The target is DUF3225 domain-containing protein, a bacterial protein whose sequence here may be one domain of a longer chain.

Target sequence: MSFTIRPLLFGLLLLNCAPARAATEAHVAADIRATLMAQVEAWNTGDVAKFMEFYLKSDALRFASGGSITYGWRTTLERYQKHYPDKATMGTLAFTLHEIEVLTPDTALVFGKWELTRAQDKPWGLFTLVMKKTADGWRVASDHTSSAAKS

Starting binder sequence: MEIEIKIPKNATLPELIKILRRVFNELHEEYKGNAEKVKEAFDEVRDEIIKEIKKANPDLSDFKIFAAIGTAKYEYLEEVAEEEIEKEKKKKQ

This is the structural model for those sequences.
Amino acid sequence: MSFTIRPLLFGLLLLNCAPARAATEAHVAADIRATLMAQVEAWNTGDVAKFMEFYLKSDALRFASGGSITYGWRTTLERYQKHYPDKATMGTLAFTLHEIEVLTPDTALVFGKWELTRAQDKPWGLFTLVMKKTADGWRVASDHTSSAAKS
Amino acid sequence: MEIEIKIPKNATLPELIKILRRVFNELHEEYKGNAEKVKEAFDEVRDEIIKEIKKANPDLSDFKIFAAIGTAKYEYLEEVAEEEIEKEKKKKQ
Repeated sequence: MSFTIRPLLFGLLLLNCAPARAATEAHVAADIRATLMAQVEAWNTGDVAKFMEFYLKSDALRFASGGSITYGWRTTLERYQKHYPDKATMGTLAFTLHEIEVLTPDTALVFGKWELTRAQDKPWGLFTLVMKKTADGWRVASDHTSSAAKS
Repeated sequence: MEIEIKIPKNATLPELIKILRRVFNELHEEYKGNAEKVKEAFDEVRDEIIKEIKKANPDLSDFKIFAAIGTAKYEYLEEVAEEEIEKEKKKKQ
């Protein structure tokens, strides 16, 4: 334990909290990564409804893409079902998670890339997600996604 | 190709990830490091692997099974990407 000058007693407390905060953030990031990788596997079953289970079931859920904003879990599901009506259109999803920034024990930002592999093309884009911890685990509460190129 | 997988009863998530990583590593050797072919090959056996995990661990949720598969696949692809980055650095020497 280091001695502190005035406000260094708080500095010593921060040193003891820093290792605990870093370990907590590592566990949160690992849980979020596992959640998003499970969401990818749910998509890859060809079942949009299973994929949607990883979104927060709330009227406040926000999905924004291509200049359109969709609010609510049900309407977001319907938007996905309209754009991805069959397994050929869904393709095989992959994520690259560029950054997971833990803001609090129950809130994080994720910045990443999505990519679909399909018979005719490989569309891709970037996303920023707000993740929130619920009693049932981490869920996407806000999703802003883009498409890089038309394929 | 046939891959024999021994799934323990009462498997933990880390144990499942290790087993699935071995599957990816075996496919990696089989397809001479072609990650796209490894992904395709794994996808062909994915449903059977899920069935075998559920058979040995009937209380595991789909979420945990998907998390194990997704994590193992992601870690494999990260290793491949890191190797490609290292090769590019050596080309610039």

Every structure and binding effect described here is computed from predicted structures; none has been measured.

Design 1: Phe63Asn, Gly70Leu, Tyr74Ile

Problem: All three positions lie on the binder's third helix. What happens if Phe63 becomes Asn, Gly70 becomes Leu and Tyr74 becomes Ile?

Solution: The trio is predicted to impair binding, so the working design stays as it was. There, Phe63 packs against the target's Thr35 and Phe54, Tyr74 lies against Arg33 and Met37, and Gly70 makes only slight contact with Met37 and Glu41. The variant has no reliable predicted placement, so its new contacts are unknown. One likely factor is that polar Asn suits the greasy face of the target's Phe54 less well than Phe does, though the three changes cannot be separated.

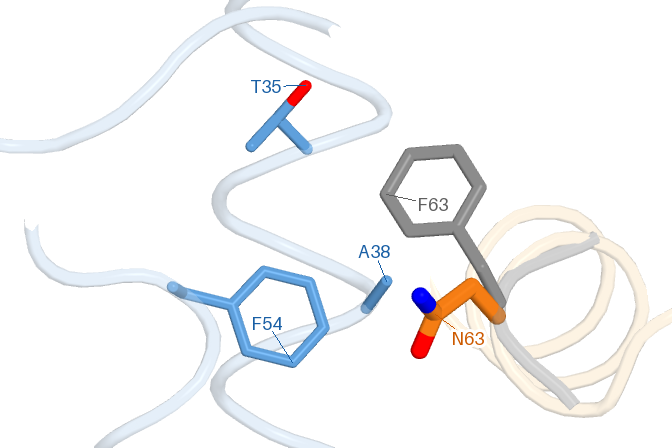
Phe63Asn in close-up, with the old side chain in gray, the new one in orange and the target's Thr35, Ala38 and Phe54 in blue, the variant being laid onto the earlier pose. The close-ups each come from a single predicted structure, whose polar contacts are dashed; only those that persist from model to model count as bonds in the text.

Design 2: Phe66Gly

Problem: Phe66 sits mid-way along the third helix. What does the binder do without its side chain, as Gly?

Solution: The change is predicted to be deleterious, and it is not kept. In the working design Phe66 packs on four target residues: Ala38, Glu41, Ala42 and Thr45. Gly has no side chain to cover them, which probably explains the drop. The model cannot place this variant dependably, so the loss is inferred from the old contacts alone.

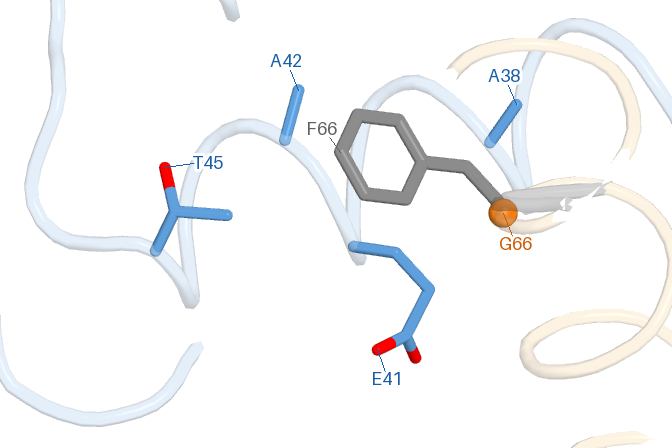
Phe66Gly laid onto the earlier pose, beside the target's Ala38, Glu41, Ala42 and Thr45.

Design 3: Asp43Glu, Arg46Asn, Tyr74Arg

Problem: Two changes fall on the second helix, Asp43Glu and Arg46Asn, and one on the third, Tyr74Arg. How does the binder fare with all three?

Solution: It ranks worse, and the working design stands. Arg46 had been forming a salt bridge with the target's Glu41 and a hydrogen bond to the backbone of Asn44, while Tyr74 packed on Arg33 and Met37. Asp43 only grazed Thr92. No trustworthy pose shows what replaces these contacts. Charge offers a plausible reason: Asn46 cannot pair with Glu41 as a salt bridge, and Arg74 would bring a positive charge towards the target's own Arg33.

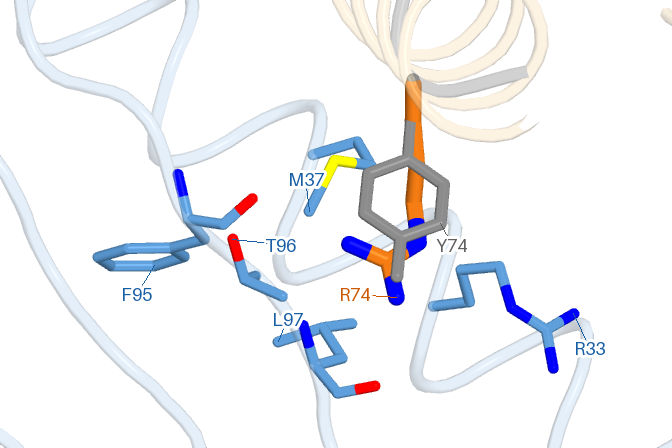
Tyr74Arg laid onto the earlier pose, with the target's Arg33, Met37, Phe95, Thr96 and Leu97.

Design 4: Lys73Asn

Problem: Lys73, on the third helix, is swapped for Asn. Does a neutral polar side chain serve as well?

Solution: This design scores below the working design, which remains in place. Lys73 forms a salt bridge with the target's Glu41. Asn is polar but uncharged, so it cannot keep that pairing, and this is the likeliest reason for the result. The variant's own contacts are not predicted clearly enough to describe.

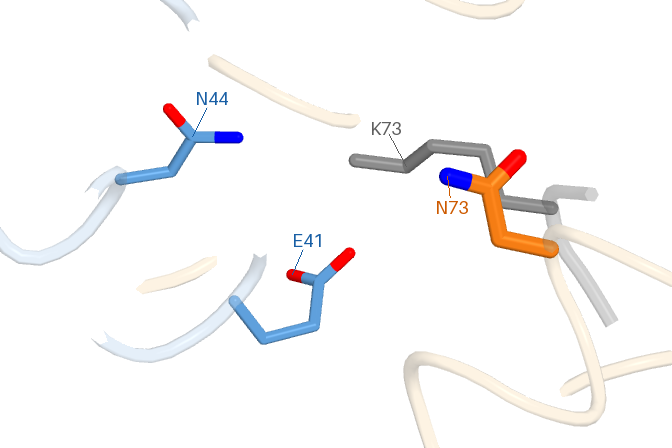
Lys73Asn in close-up, near the target's Glu41 and Asn44.

Design 5: Arg46Leu, Ala67Asn, Gly70Tyr

Problem: Arg46 on the second helix becomes Leu, while on the third Ala67 becomes Asn and Gly70 becomes Tyr. Is this combination an improvement?

Solution: No, it is a poorer predicted binder and is set aside. Arg46 had supplied the salt bridge to the target's Glu41 and the hydrogen bond to Asn44's backbone. The other two positions did little: Ala67 lightly touched Ala34 and Ala38, and Gly70 lightly touched Met37 and Glu41. Leu46 can do neither of Arg's polar jobs, which may account for part of the loss. With no dependable pose, the share owed to Asn67 or Tyr70 is unknown.

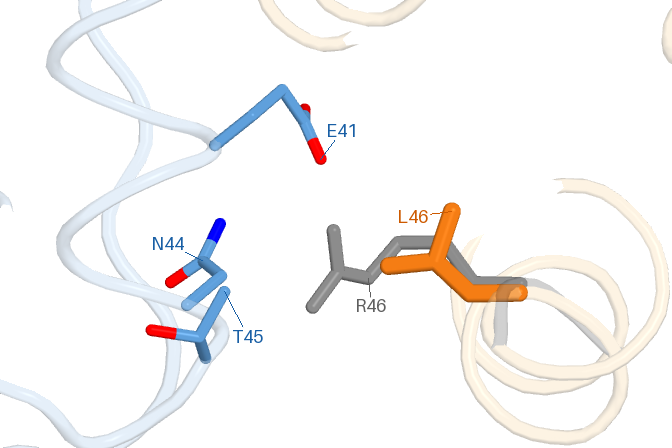
Arg46Leu laid onto the earlier pose, facing the target's Glu41, Asn44 and Thr45.

Design 6: Phe66Gln, Ala67Leu, Lys73Arg

Problem: Three third-helix positions change together: Phe66Gln, Ala67Leu and Lys73Arg. What is the joint effect?

Solution: Together they are predicted to be deleterious, and the working design is retained. Phe66 covered the target's Ala38, Glu41, Ala42 and Thr45, Ala67 made slight contact with Ala34 and Ala38, and Lys73 paired with Glu41. Arg73 keeps the positive charge, so the more obvious suspect is polar Gln66, placed where an aromatic ring had met two alanines. That remains a guess, because the variant's pose is unreliable and the changes came as a set.

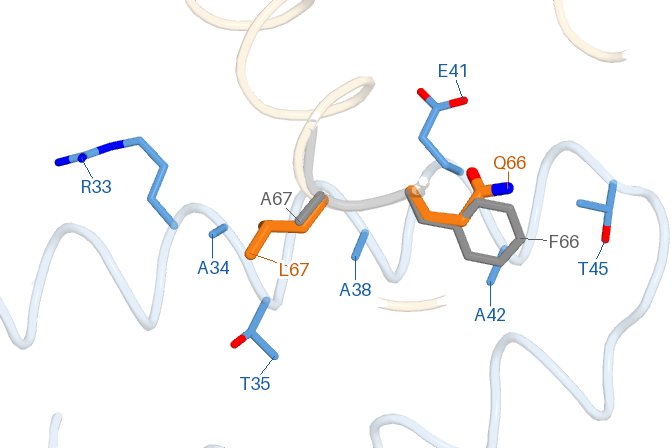
Phe66Gln and Ala67Leu laid onto the earlier pose, with the target's Arg33, Ala34, Thr35, Ala38, Glu41, Ala42 and Thr45.

Design 7: Arg46Leu, Phe63Trp, Tyr74Glu

Problem: Leu replaces Arg46 on the second helix, and on the third Phe63 becomes Trp and Tyr74 becomes Glu. Does a larger ring at 63, with an acid at 74, help?

Solution: The set ranks worse than the working design, which carries on unchanged. Phe63 had packed on the target's Thr35 and Phe54, Tyr74 on Arg33 and Met37, and Arg46 had paired with Glu41. Losing Arg46's charge is again a plausible cost. Glu74 could in principle attract Arg33, but no confident structure shows whether it does, and nothing here isolates Trp63.

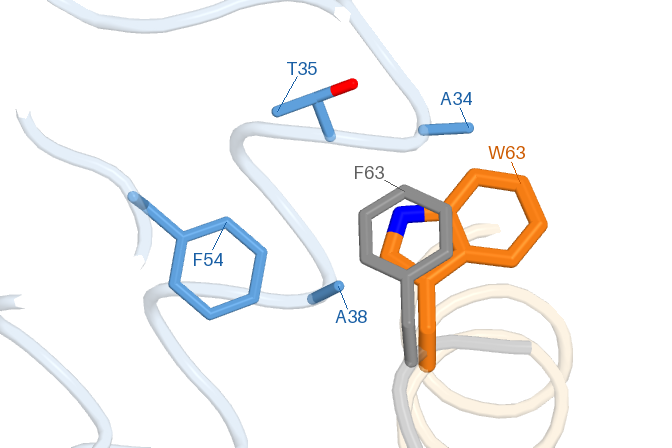
Phe63Trp in close-up, beside the target's Ala34, Thr35, Ala38 and Phe54.

Design 8: Asp47Asn

Problem: Asp47 lies on the second helix and has no steady contact with the target. What does changing it to Asn do?

Solution: This single change is predicted to improve binding by a large margin, and it is carried forward. Asn47 forms a hydrogen bond to the backbone of the target's Thr45, a contact Asp47 did not make. The new bond, together with the loss of a negative charge on a side facing Glu41, probably contributes. One hydrogen bond may not explain so large a gain by itself.

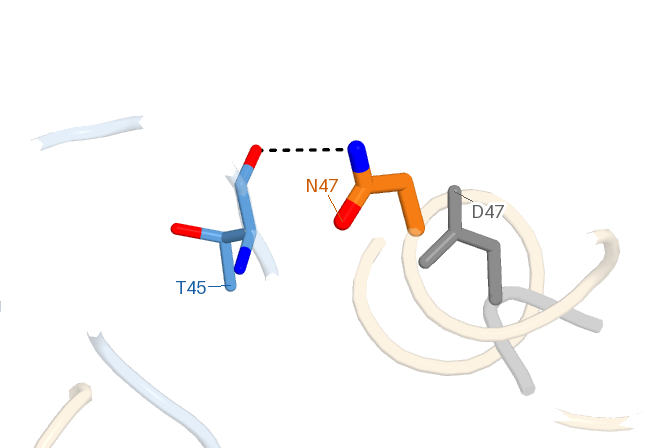
Asp47Asn in close-up, next to the target's Thr45.

Design 9: Asp43Ala, Tyr74Glu, Lys92Leu

Problem: On top of Asn47, Asp43 on the second helix becomes Ala, and Tyr74 and Lys92 on the third become Glu and Leu. Where does that leave the binder?

Solution: It lands far below the working design and is dropped. Glu74 does find a partner: it forms a salt bridge with the target's Arg33 and packs on Met37 as well. Elsewhere, though, Asn47 loses its hydrogen bond to Thr45's backbone and Phe66 loses its contact with Phe54. Those losses may outweigh the new charge pair. Ala43 and Leu92 make no steady contact, and the separate effects stay unresolved.

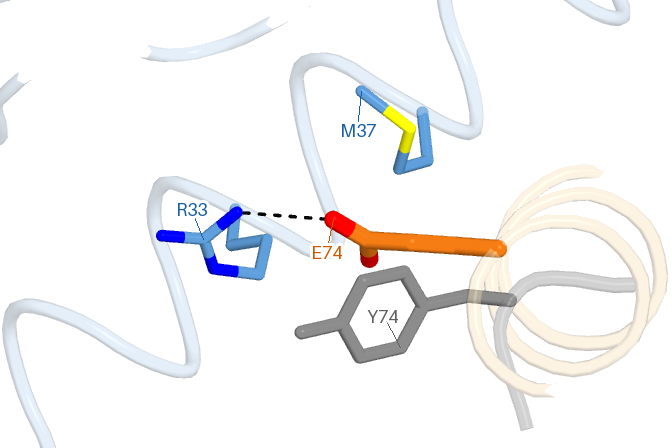
Tyr74Glu in close-up, with the target's Arg33 and Met37.

Design 10: Phe66Met

Problem: Phe66 now also reaches the target's Lys50 and Phe54. Can Met, flexible and still hydrophobic, take its place?

Solution: Not here: the change is predicted to be strongly deleterious, and Phe66 stays. Met66 keeps its packing on Ala38, Glu41, Ala42, Thr45 and Phe54, and loses only Lys50. The binder's pose also shifts. Losing the aromatic ring may matter, but such similar contacts do not explain so large a fall.

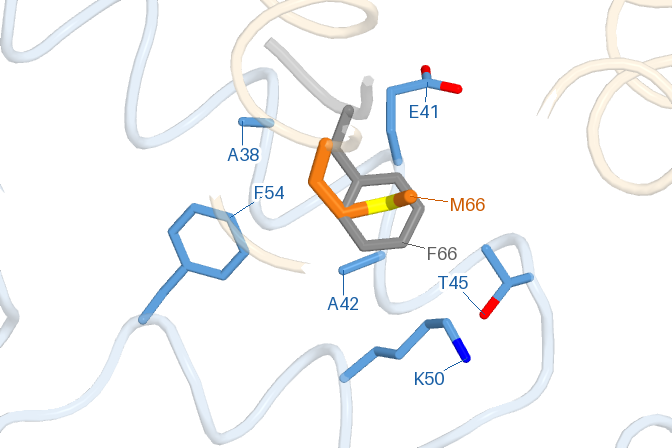
Phe66Met in close-up, among the target's Ala38, Glu41, Ala42, Thr45, Lys50 and Phe54.

Design 11: Arg46Val, Ile50Val, Ile69Met

Problem: Arg46 and Ile50 on the second helix both become Val, and Ile69 on the third becomes Met. Can a more hydrophobic set hold the site?

Solution: It is a much poorer predicted binder, and the working design is kept. Arg46 was the busiest of the three, with its salt bridge to the target's Glu41 and its bond to Asn44's backbone. Ile69 packed on Glu41, and Ile50 just met Thr45. Val46 has no charge to offer Glu41, a likely part of the penalty. The new pose is too uncertain to judge the two milder swaps.

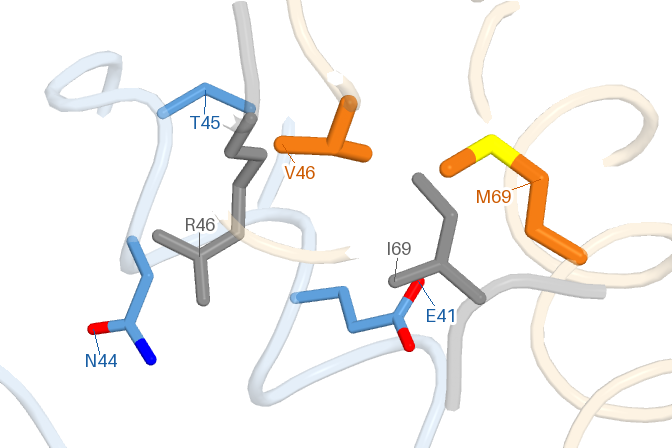
Arg46Val and Ile69Met in close-up, with the target's Glu41, Asn44 and Thr45.

Design 12: Phe66Ile, Ile69Lys, Lys73Asn

Problem: Three third-helix changes arrive together: Phe66Ile, Ile69Lys and Lys73Asn. Does moving the lysine from 73 to 69 work?

Solution: The result ranks far worse, so nothing is carried forward. Phe66 had covered six target residues, from Ala38 to Phe54, while Ile69 packed on Glu41 and Lys73 paired with it. Ile66 is hydrophobic but has no ring, and Asn73 has no charge; either could hurt. Whether Lys69 reaches Glu41 cannot be told, since the variant has no dependable pose.

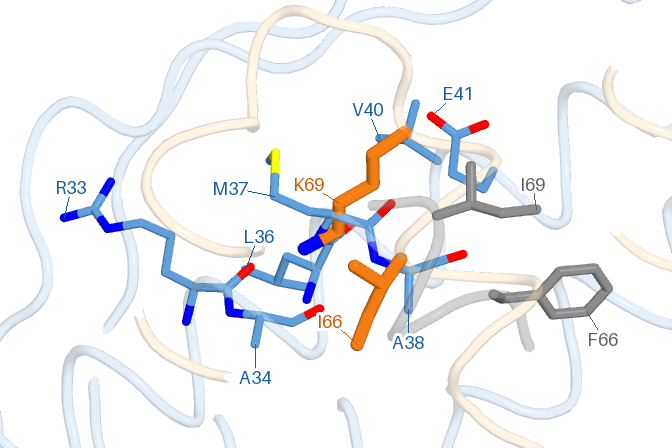
Phe66Ile and Ile69Lys laid onto the earlier pose, near the target's Arg33, Ala34, Leu36, Met37, Ala38, Val40 and Glu41.

Design 13: Arg46Asn, Phe66Trp, Ala67Met

Problem: Arg46 on the second helix becomes Asn, and on the third Phe66 becomes Trp and Ala67 becomes Met. Do bulkier side chains on the third helix make up for a shorter one on the second?

Solution: The combination is predicted to impair binding heavily, and the working design holds. Arg46's salt bridge with the target's Glu41 cannot survive as Asn, which is one probable cause. Trp66 stays aromatic but is larger than the Phe that packed on Ala38, Ala42 and their neighbours, and Met67 is far bulkier than an Ala that scarcely met Ala38. Crowding is possible, but no clear pose confirms it.

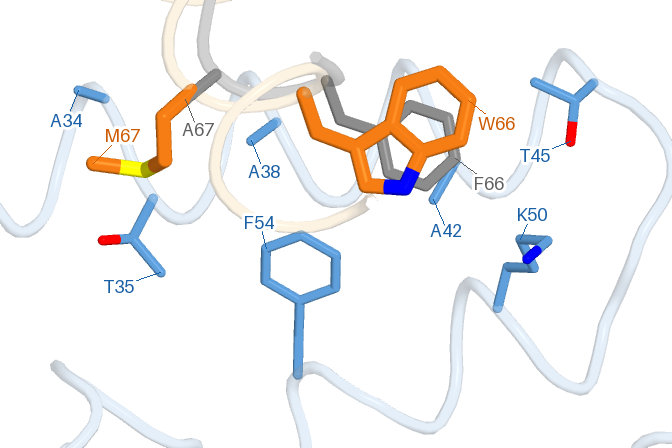
Phe66Trp and Ala67Met in close-up, with the target's Ala34, Thr35, Ala38, Ala42, Thr45, Lys50 and Phe54.

Design 14: Ala67Lys, Tyr74Phe, Leu77Glu

Problem: Along the third helix, Ala67 becomes Lys, Tyr74 becomes Phe and Leu77 becomes Glu. What do two new charges and a lost hydroxyl add up to?

Solution: A far better predicted binder, which becomes the working design. Lys67 forms a salt bridge with the target's Asp31 and packs on Thr35. Phe74 packs on Ala30, Arg33, Ala34 and Met37, where Tyr74 had settled only on Arg33. Glu77 makes slight contact with Met37. Opposite charges at 67 and a fully hydrophobic ring at 74 are sensible reasons for the gain, though the trio shares the credit. Asn47's hydrogen bond to Thr45 is lost, and Asp43 now sits near Glu41, a like charge.

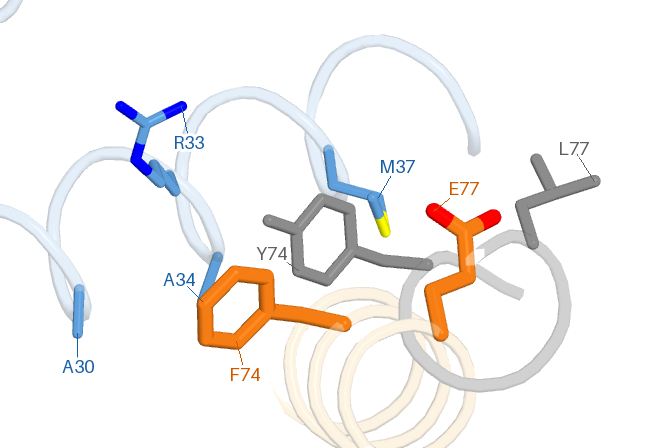
Tyr74Phe and Leu77Glu in close-up, with the target's Ala30, Arg33, Ala34 and Met37.

Design 15: Asp43Thr, Phe66Leu, Glu77Tyr

Problem: Thr replaces Asp43 on the second helix, removing the like charge near the target's Glu41. On the third, Phe66 becomes Leu and Glu77 becomes Tyr. Is the binder better off?

Solution: It scores far below the working design and is rejected. Thr43 does escape the like charge, Tyr77 packs on Met37, and the binder's Asp62 gains a salt bridge with Lys50. Against that, Leu66 no longer meets Ala38 or Thr45, Phe74 loses Met37, and the pose shifts. The smaller, ringless side chain at 66 may be part of the trouble, but the set cannot be untangled.

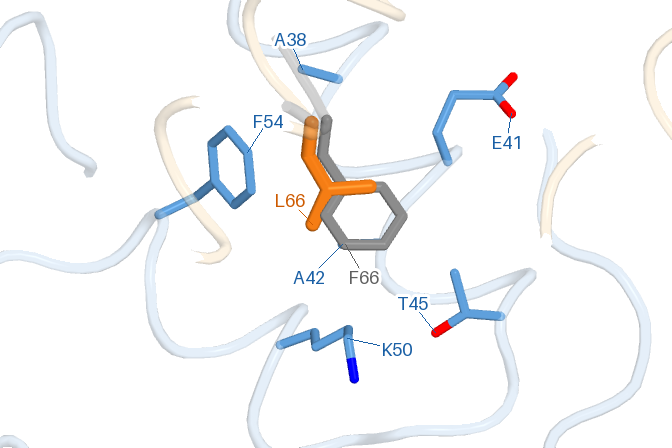
Phe66Leu in close-up, surrounded by the target's Ala38, Glu41, Ala42, Thr45, Lys50 and Phe54.

Design 16: Asn25Asp, Phe66Met, Lys73Leu

Problem: Asn25 on the first helix becomes Asp, and on the third Phe66 becomes Met and Lys73 becomes Leu. Met66 was tried alone in Design 10; how does it do in this company?

Solution: The trio ranks better than the working design and replaces it. Met66 packs on the target's Glu41, Ala42, Thr45 and Phe54, giving up Ala38 and Lys50. Leu73 loses the salt bridge with Glu41 but packs on both Met37 and Glu41. On the second helix, Asn47 regains its hydrogen bond to Thr45's backbone, and both it and Arg46 pack on Thr45. That firmer hold may offset the lost charge pair. Asp25 touches nothing steadily, and no single change can claim the gain.

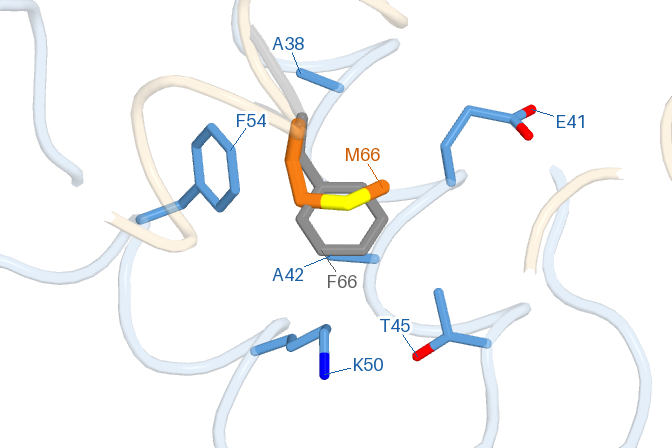
Phe66Met in close-up in the later design, with the target's Ala38, Glu41, Ala42, Thr45, Lys50 and Phe54.

Design 17: Asn47Glu, Leu73Arg, Glu77Asp

Problem: Asn47 on the second helix becomes Glu, while on the third Leu73 becomes Arg and Glu77 becomes Asp. Does restoring a positive charge at 73 pay off?

Solution: The set is predicted to be severely deleterious, and the working design stays. Arg73 does form a salt bridge with the target's Glu41, but it no longer packs on Met37. Glu47 still packs on Thr45 without the hydrogen bond to its backbone, and the shorter Asp77 only skims Met37. Arg46 loses Thr45 and Phe74 loses Ala30. The lost bond at 47 is a reasonable suspect, not a proven one.

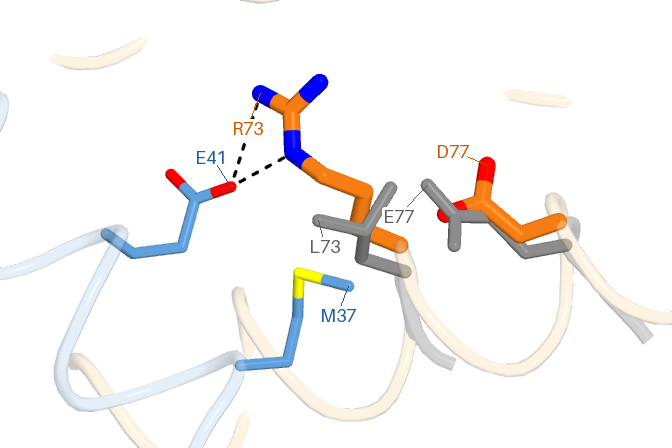
Leu73Arg and Glu77Asp in close-up, with the target's Met37 and Glu41.

The final design

The best design is the one reached in Design 16, and it ranks far better than the start. It carries Asn25Asp, Asp47Asn, Phe66Met, Ala67Lys, Lys73Leu, Tyr74Phe and Leu77Glu.

Final binder sequence: MEIEIKIPKNATLPELIKILRRVFDELHEEYKGNAEKVKEAFDEVRNEIIKEIKKANPDLSDFKIMKAIGTALFEYEEEVAEEEIEKEKKKKQ

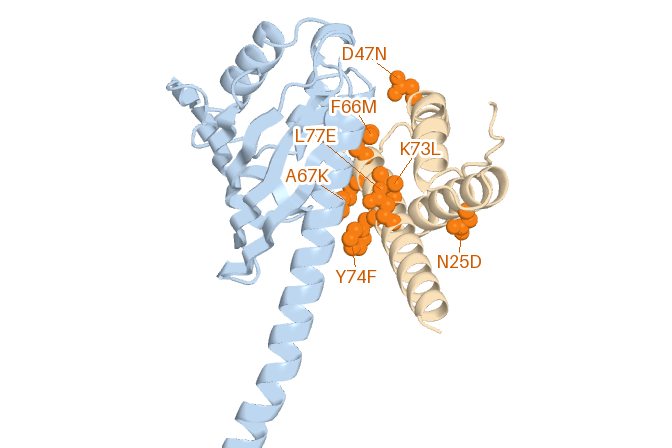
The whole final complex, with the target in pale blue, the binder in pale orange and the side chains that differ from the start shown as orange spheres.

What this target wants from a binder

The predictions favor a second helix that is polar and a third that is mostly hydrophobic. On the second, Arg46 pairs with the target's Glu41 and bonds to Asn44's backbone; every set that replaced it, with Asn, Leu or Val, ranked worse. Asn47 has the clearest support, since it won alone by bonding to Thr45's backbone.

On the third helix, position 66 needs a side chain with hydrophobic bulk. Gly alone lost. Met lost alone but belongs to the final design, so the best choice depends on its surroundings. Position 74 favors Phe, against Ala30, Arg33, Ala34 and Met37, and position 67 favors Lys, facing Asp31, although those two arrived together. Phe63 and Ile69 are best left hydrophobic, as the sets that changed them all lost.

Position 73 is subtler. Replacing Lys with Asn alone lost, yet Leu succeeded in company, and Arg failed in two sets even though it paired with Glu41 in one of them. A salt bridge is no guarantee of a better design.

What to avoid, then, is removing Arg46's charge, emptying position 66, or trading away Asn47's hydrogen bond. Asp43 remains an open question: it sits near Glu41 with the same charge, yet each set that replaced it ranked worse, always alongside other changes.